# Mutating a nanobody against a Mortierellaceae EF-hand protein

The target is an EF-hand domain-containing protein from Mortierellaceae, possibly a single domain of it.

Target sequence: MASNVTFTDKELKELTEKFTEFDTNKDGRIDVNELDKLVKSLGQSATKEELDFVLKAHDTNSDNGLDLNEFLSLMSSLRKA

Starting nanobody, numbered sequentially along the chain: QVQLVESGGGSVQAGGSLRLSCAASGYSLSYFDVGWFRQAPGKEREGVAALNTGGGRAYYADSVKGRFTVSLDNAKNTVYLQMNSLKPEDTALYYCAAYAFYLDDSGPLRFSSYWGQGTQVTVSA

The two are predicted to dock like this:
């Protein structure tokens, strides 16, 4: 079935730093507006409607934002073939 | 990069079933979240189903919940949308899309998104 992505300590540290950087209102969550800013900072774009729908697949408690664990579930590592 | 090709669309009577396929090349879909979206004439594109391939969790729009099922076949690098109990309001052009955030050894986070060309579904009353 779907692959499990296992993060190294280094990868986890970087992802945690990104979470903190983009949780600009410091509420422990990344909402769709903050996720949009993250995507744009990476030189990409998606509509807010697309991001909202993808976010909902990871938002296990349906509070319209990702906590750190849900944010990590959204992430992948290309080092896994 | 990643190329997505939808297939399986067609015409069916209300109450019928169709299975859409989204075949990927270039990278394994297991590194991506995959979404199915649809656009009816004169309407904005809307999300239908999303699959978190890492955790196996799926999310469905309320209008299709209980009728549509999204799944991944890793061996074929293909995501399916099983559409049952079809209604005329399901008539639309259906797109698959793949999204990923990734890291590399240098540590920069990256984002990529890819879209298929769409496959038409027409449901007659």
């Amino acid at each position: 079935m779907a692959s499990n992505v296992t993060f190294t300590d280094k990868e986890l540290k970087e992802l945690t730093e990104k979470f903190t950087e983009f949780d600009t209102n410091k509420d422990g969550r990344i909402d769709v507006n903050e996720l949009d800013k993250l995507v744009k900072s990476l030189g990409q774009s998606a509509t807010k409607e697309e991001l909202d729908f993808v976010l909902k697949a990871h938002d296990t408690n349906s509070d319209n934002g990702l906590d750190l664990n849900e944010f990590l579930s959204l992430m992948s590592s290309l080092r896994k073939a | 990069q990643v190329q997505l090709v939808e297939s399986g669309g067609g015409s069916v009577q209300a109450g019928g079933s169709l299975r859409l396929s989204c075949a990927a090349s270039g990278y394994s879909l297991s590194y991506f979240d995959v979404g199915w979206f649809r656009q009816a004439p004169g309407k904005e594109r809307e999300g239908v189903a999303a699959l978190n391939t890492g955790g196996g969790r799926a999310y469905y729009a309320d209008s299709v919940k209980g009728r549509f099922t999204v799944s991944l076949d890793n061996a074929k690098n293909t995501v399916y949308l099983q559409m049952n109990s079809l209604k005329p309001e399901d008539t639309a052009l259906y797109y698959c899309a793949a999204y990923a955030f990734y890291l590399d050894d240098s540590g920069p986070l990256r984002f990529s998104s890819y879209w298929g060309q769409g496959t038409q579904v027409t449901v007659s009353a």

All structures and binding changes here are computed predictions, unconfirmed by measurement.

## S30E

Is S30E predicted to help or hurt the interaction?

Result: Neither, really. Neither serine nor glutamate at this CDR1 position keeps in touch with the target. The starting design remains the template, the best design so far.

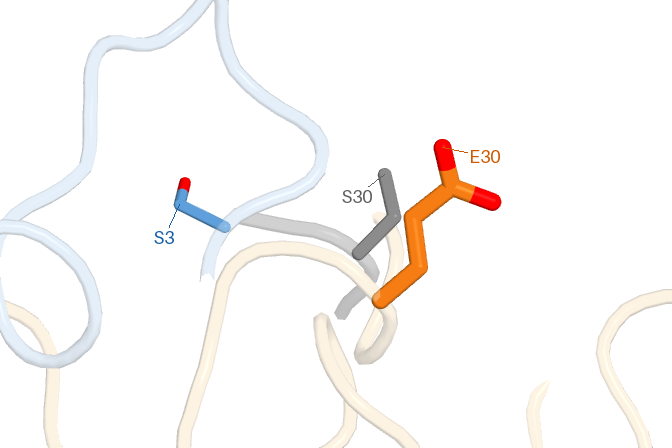
S30E near target Ser3, with the old side chain gray, the new one orange and target residues blue. Only one of the repeated predictions is pictured each time, with dashes for its possible hydrogen bonds; some don't hold up in repeat predictions, and the text doesn't count them.

## F101N+G107V

Is this mutant predicted to bind more strongly?

Result: No, far more weakly, with no reliable pose. In CDR3, Phe101 nestles among target Leu35, Leu38, Val39, Leu42, Leu74 and Met75, while Gly107 only grazes target Glu14. Polar asparagine probably suits that greasy pocket poorly, though valine may contribute.

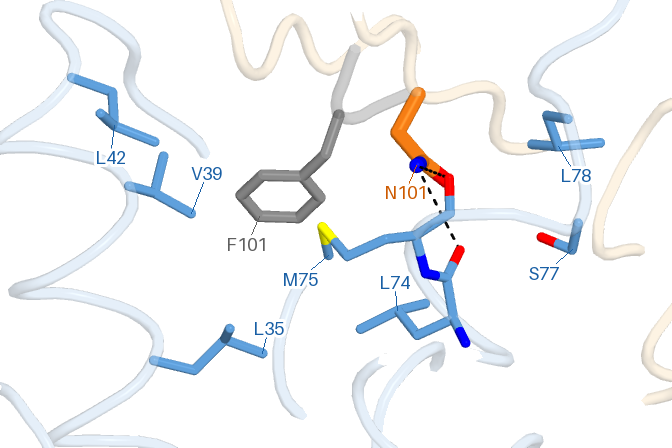
F101N with target Leu35, Val39, Leu74 and Met75.

## F101K+Y102M+R110S

What is the predicted consequence for target engagement?

Result: Much weaker engagement, again without a trustworthy pose. In the template's CDR3, Tyr102 rests against target Leu78 and Arg110 brushes target Leu42. Burying a charge in place of Phe101 is the likeliest problem, but it is not tested alone.

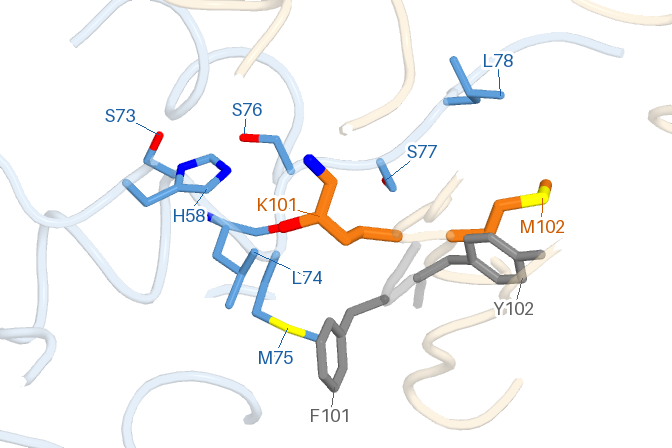
F101K+Y102M with target Leu74, Met75 and Leu78.

## F111L

Should we expect F111L to help or hurt?

Result: Neither. CDR3's Phe111 lies against target Val39 and Gln44. Leucine trades Val39 for target Leu51 and adds a backbone hydrogen bond to Gln44, so a smaller hydrophobe seems adequate. The template stays.

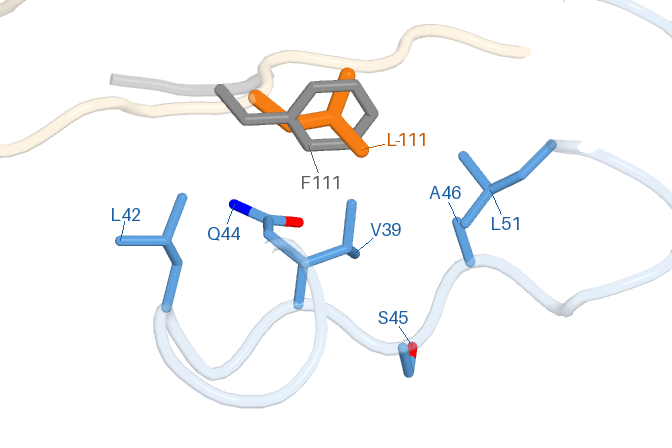
F111L with target Val39, Gln44 and Leu51.

## T53K

Does the model predict stronger binding for T53K?

Result: Yes. CDR2's Thr53 has no lasting contact, whereas lysine reaches target Ser76 and hydrogen-bonds to the backbone of target Ser73 and Leu74. These residues end a helix, where exposed carbonyls plausibly welcome a positive charge. This mutant becomes the template.

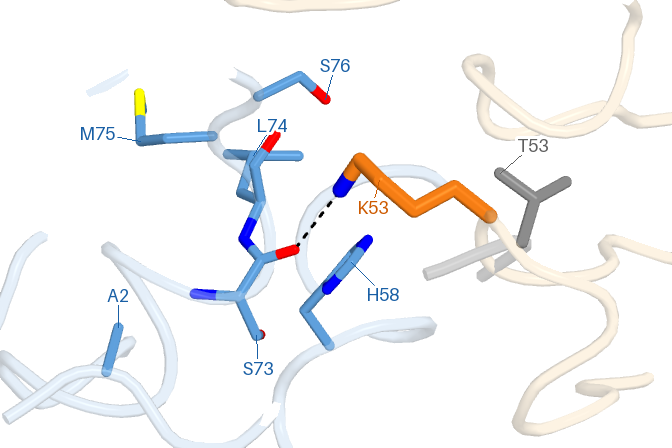
T53K with target Ser73, Leu74 and Ser76.

## D104L+L109D

How is this CDR3 pair predicted to affect engagement?

Result: Probably much weaker engagement. Leu109 touches target Leu15, Leu42 and Met75, with a backbone hydrogen bond to target Glu14. Aspartate loses all of this, and the pose shifts. Leu104 reaches target Glu11, Glu14 and Leu15, which Asp104 did not, but apparently cannot compensate.

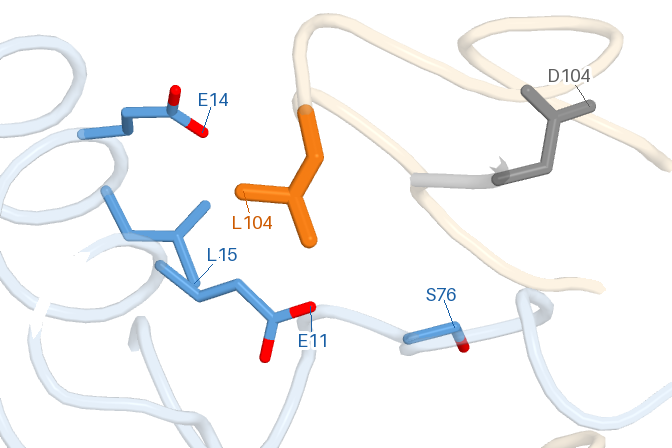
D104L with target Glu11, Glu14 and Leu15, the old binder laid onto the new pose.

## Y59S

Would Y59S be expected to help or hurt?

Result: Hurt, greatly. CDR2's Tyr59 covers target Phe53, Lys56 and Ala57, and serine holds none of them. Framework Arg45 also loses its salt bridge to target Glu50. This lone mutation suggests that the helix face needs a broad side chain.

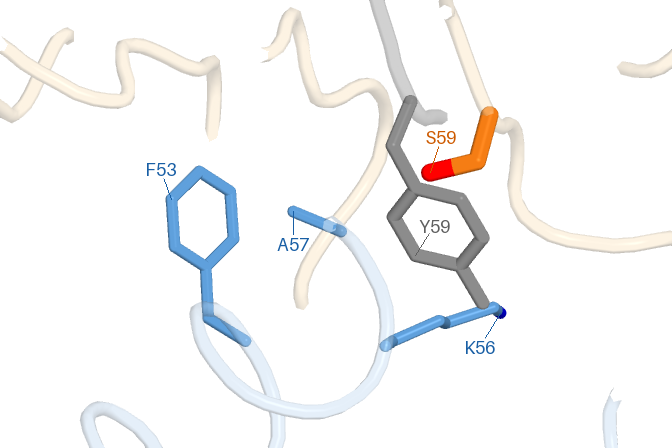
Y59S with target Phe53, Lys56 and Ala57.

## D33E+D105G+F111N

Is this mutant predicted to bind more tightly?

Result: No, much less tightly. In CDR1, Glu33 keeps aspartate's hydrogen bond to target His58 and adds contact with target Val54 and Leu74. In CDR3, Gly105 gives up target Arg79, while Asn111 exchanges target Val39 and Leu42 for polar bonds. Lost hydrophobic cover may matter, but the three effects cannot be separated.

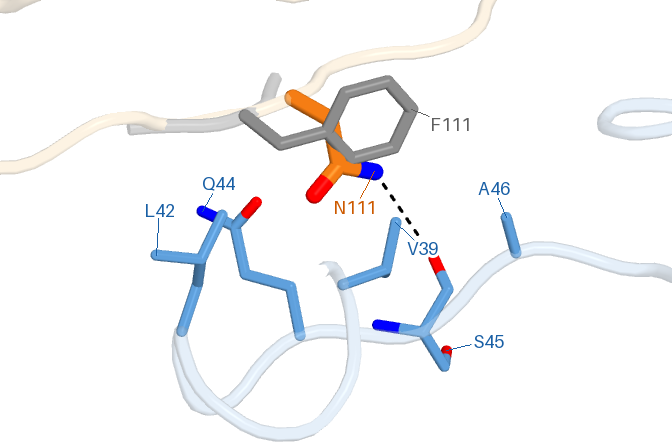
F111N with target Val39, Leu42 and Gln44.

## Y59H+F101L+P108I

What do the predictions say about engagement here?

Result: Far weaker engagement. His59 retains tyrosine's partners, and Ile108 loses only proline's faint touch on target Glu14. Leu101 keeps target Leu74 and Met75 and finds Phe71, but abandons Leu35, Leu38, Val39 and Leu42. An underfilled pocket is a plausible cause.

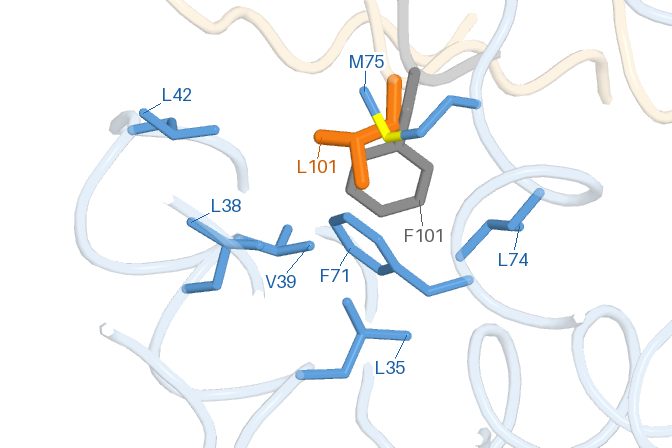
F101L with target Leu35, Val39, Phe71 and Met75.

## F101I+Y102R

Is this pair predicted to help or hurt?

Result: Hurt, severely, leaving no dependable pose. Branched isoleucine may fit the pocket less well than a flat ring, and arginine replaces the tyrosine lying against target Ser76 and Leu78. Either could be responsible.

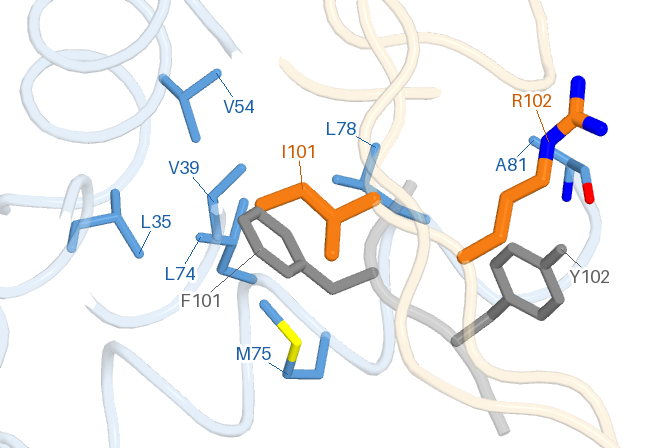
F101I+Y102R with target Leu35, Val39, Met75 and Leu78.

## L103P

Is L103P expected to bind more strongly?

Result: No, far more weakly. CDR3's Leu103 touches target Glu11 and Leu15 and pairs its backbone with target Ser76 and Leu78. Proline keeps only Glu11, and the pose moves. Its ring restricts the backbone and removes the amide hydrogen, which likely breaks the pairing.

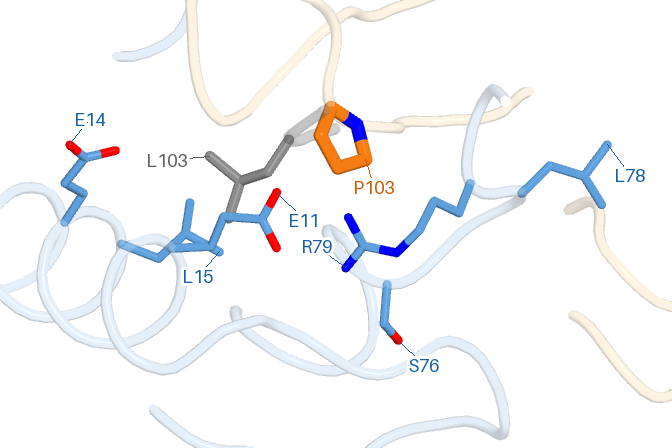
L103P with target Glu11, Leu15, Ser76 and Leu78.

## A100V+S113K

What is the likely effect on predicted engagement?

Result: Probably stronger engagement. Neither original CDR3 residue holds the target. Val100 just skims target Ser76, while Lys113 bonds to the backbone of target Ser45 and forms a salt bridge with target Glu50, which binder Arg45 releases. Lysine looks the likelier contributor, though it is not isolated. Both mutations enter the template.

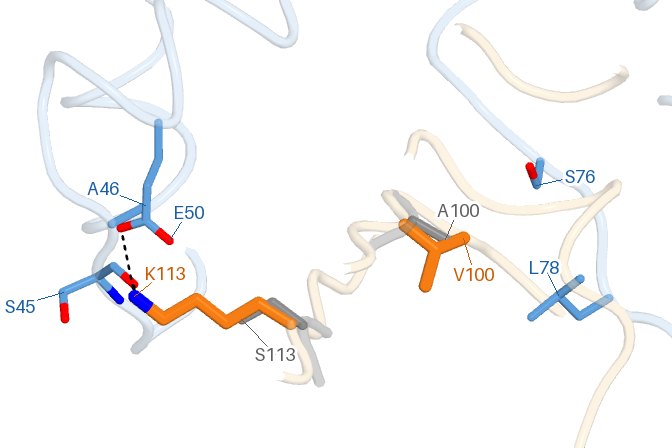
A100V+S113K with target Ser45, Glu50 and Ser76.

## F101H+L103N+K113Y

Should these mutations help or hurt, according to the model?

Result: Hurt, heavily, and no credible pose emerges. Two hydrophobic contacts turn polar, and the charge facing target Glu50 disappears. Any of these could explain the loss.

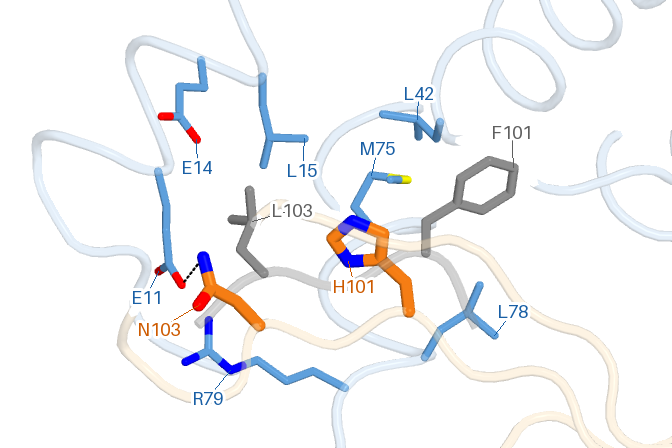
F101H+L103N with target Leu15, Leu42 and Met75.

## K53E+Y59L+L109Y

Is stronger binding predicted for this mutant?

Result: No, much weaker binding. Glu53 bonds to target Ser76 and Ser77 but cannot donate to the carbonyls that lysine held. Leu59 loses target Phe53, and Tyr109 gains target Lys18 but loses Met75 and the Glu14 hydrogen bond. The damage may be shared.

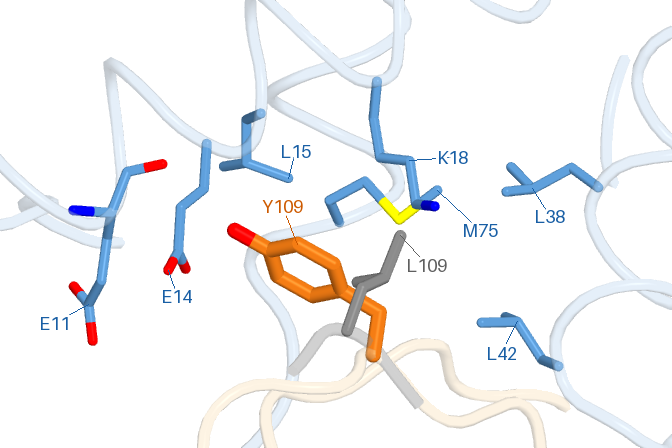
L109Y with target Glu14, Lys18, Leu42 and Met75.

## Y102F

What consequence is predicted for Y102F?

Result: Probably no change in engagement. Phenylalanine meets target Ser76 and Leu78 just as tyrosine does, so the hydroxyl appears dispensable. The template keeps Tyr102.

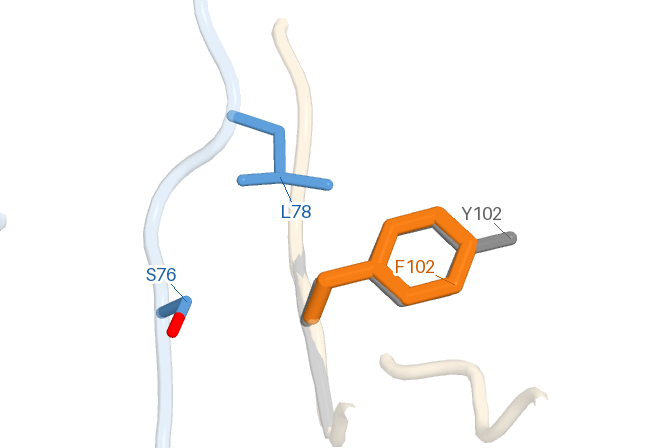
Y102F with target Ser76 and Leu78.

## A50V+K53R+Y99S

Would this combination be predicted to help or hurt?

Result: Hurt. CDR2's Val50 keeps target Phe53 and adds Ala57, and Arg53 still bonds to the helix end. CDR3's Tyr99, however, hydrogen-bonds to target Glu50 and leans on target Val54, while serine hardly reaches Val54. That loss is the most visible suspect.

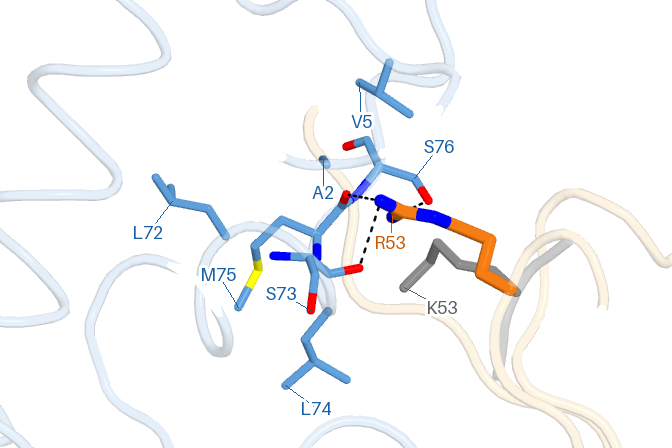
K53R with target Ser73, Met75 and Ser76.

## Y27A+Y102Q

Is this mutant expected to bind more strongly?

Result: No, more weakly. Both tyrosines, in CDR1 and CDR3, flank target Leu78. Alanine lets go, glutamine makes only glancing contact, and binder Tyr31 loses Leu78 too. That leucine seems to benefit from aromatic cover.

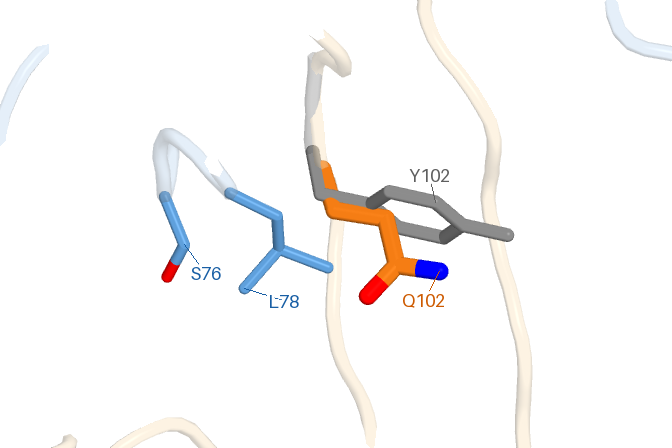
Y102Q with target Ser76 and Leu78.

## R57N+L103V

How does predicted engagement respond to this pair?

Result: Probably no change. CDR2's Asn57 keeps arginine's hydrogen bond to the backbone of target Ala57 but loses target Asp59 and Thr60. Val103 preserves the backbone pairing and contacts with target Phe7, Glu11 and Leu15, adding Ser77. The template stays.

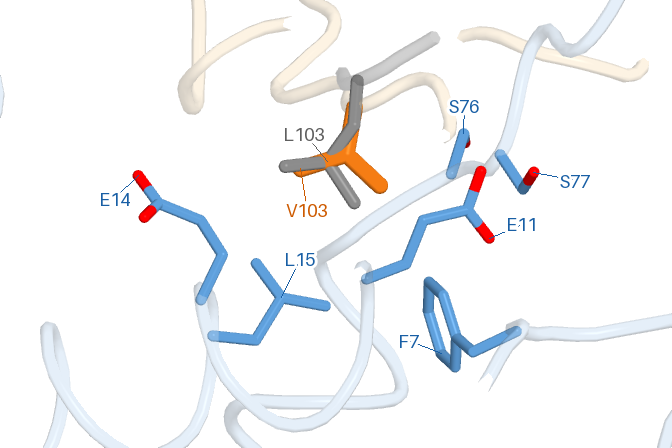
L103V with target Phe7, Glu11, Leu15 and Ser77.

## D33S+R57N+L103V

Is this trio predicted to help or hurt?

Result: Help. Asn57 and Val103 behave as before, so the gain points to D33S, at least alongside them. Ser33 keeps target Val54 but gives up the hydrogen bond to target His58, which now bonds to the backbone of binder Lys53. Removing a partly buried charge may outweigh the lost bond. All three are retained.

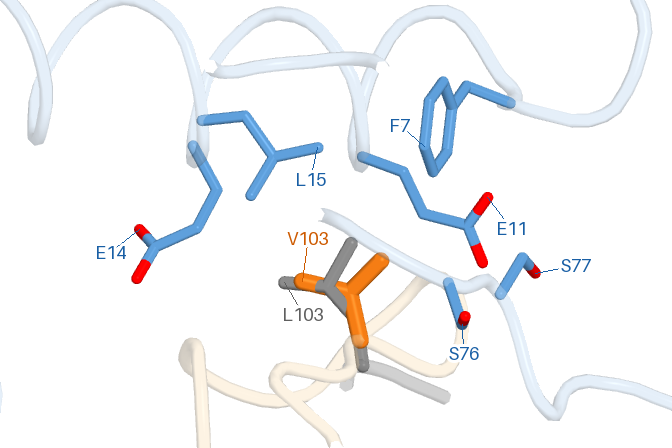
L103V with target Phe7, Leu15 and Ser76.

## What this target wants

The best design carries D33S+T53K+R57N+A100V+L103V+S113K. It is predicted to bind far better than the start, with a confidently modelled interface.

Final sequence: QVQLVESGGGSVQAGGSLRLSCAASGYSLSYFSVGWFRQAPGKEREGVAALNKGGGNAYYADSVKGRFTVSLDNAKNTVYLQMNSLKPEDTALYYCAAYVFYVDDSGPLRFSKYWGQGTQVTVSA

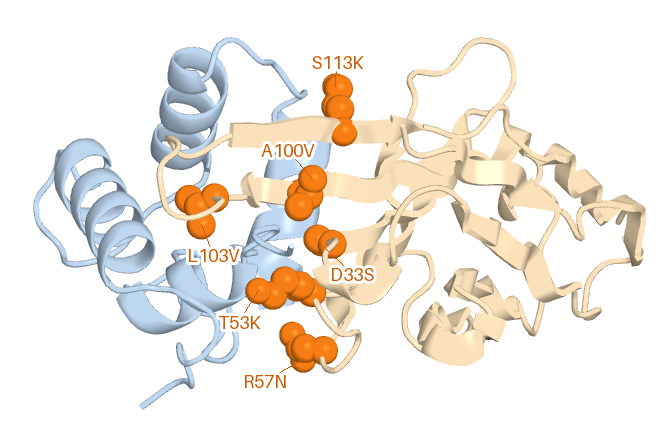
The final complex, target pale blue and binder pale orange, with mutated side chains as orange spheres.

The predictions favor a hydrophobic CDR3 anchor, with Phe101 among target Leu35, Val39, Leu74 and Met75, and Leu109 beside target Leu15 and Leu42. Every mutant replacing either fares far worse, though always with other mutations present. Binder position 103 accepts leucine or valine, with a backbone able to pair with target Ser76 and Leu78, and position 111 accepts phenylalanine or leucine.

Around this anchor, the predictions favor aromatic rings: Tyr59 over target Phe53, Tyr99 by target Glu50 and Val54, and Tyr27 with tyrosine or phenylalanine at 102 around target Leu78. They also favor Lys53 at the helix end, Lys113 (tested together with Val100) facing target Glu50, and a small, neutral Ser33 by target Val54.

They argue against polar or charged residues in the anchor, proline at 103 and trimming those aromatic rings.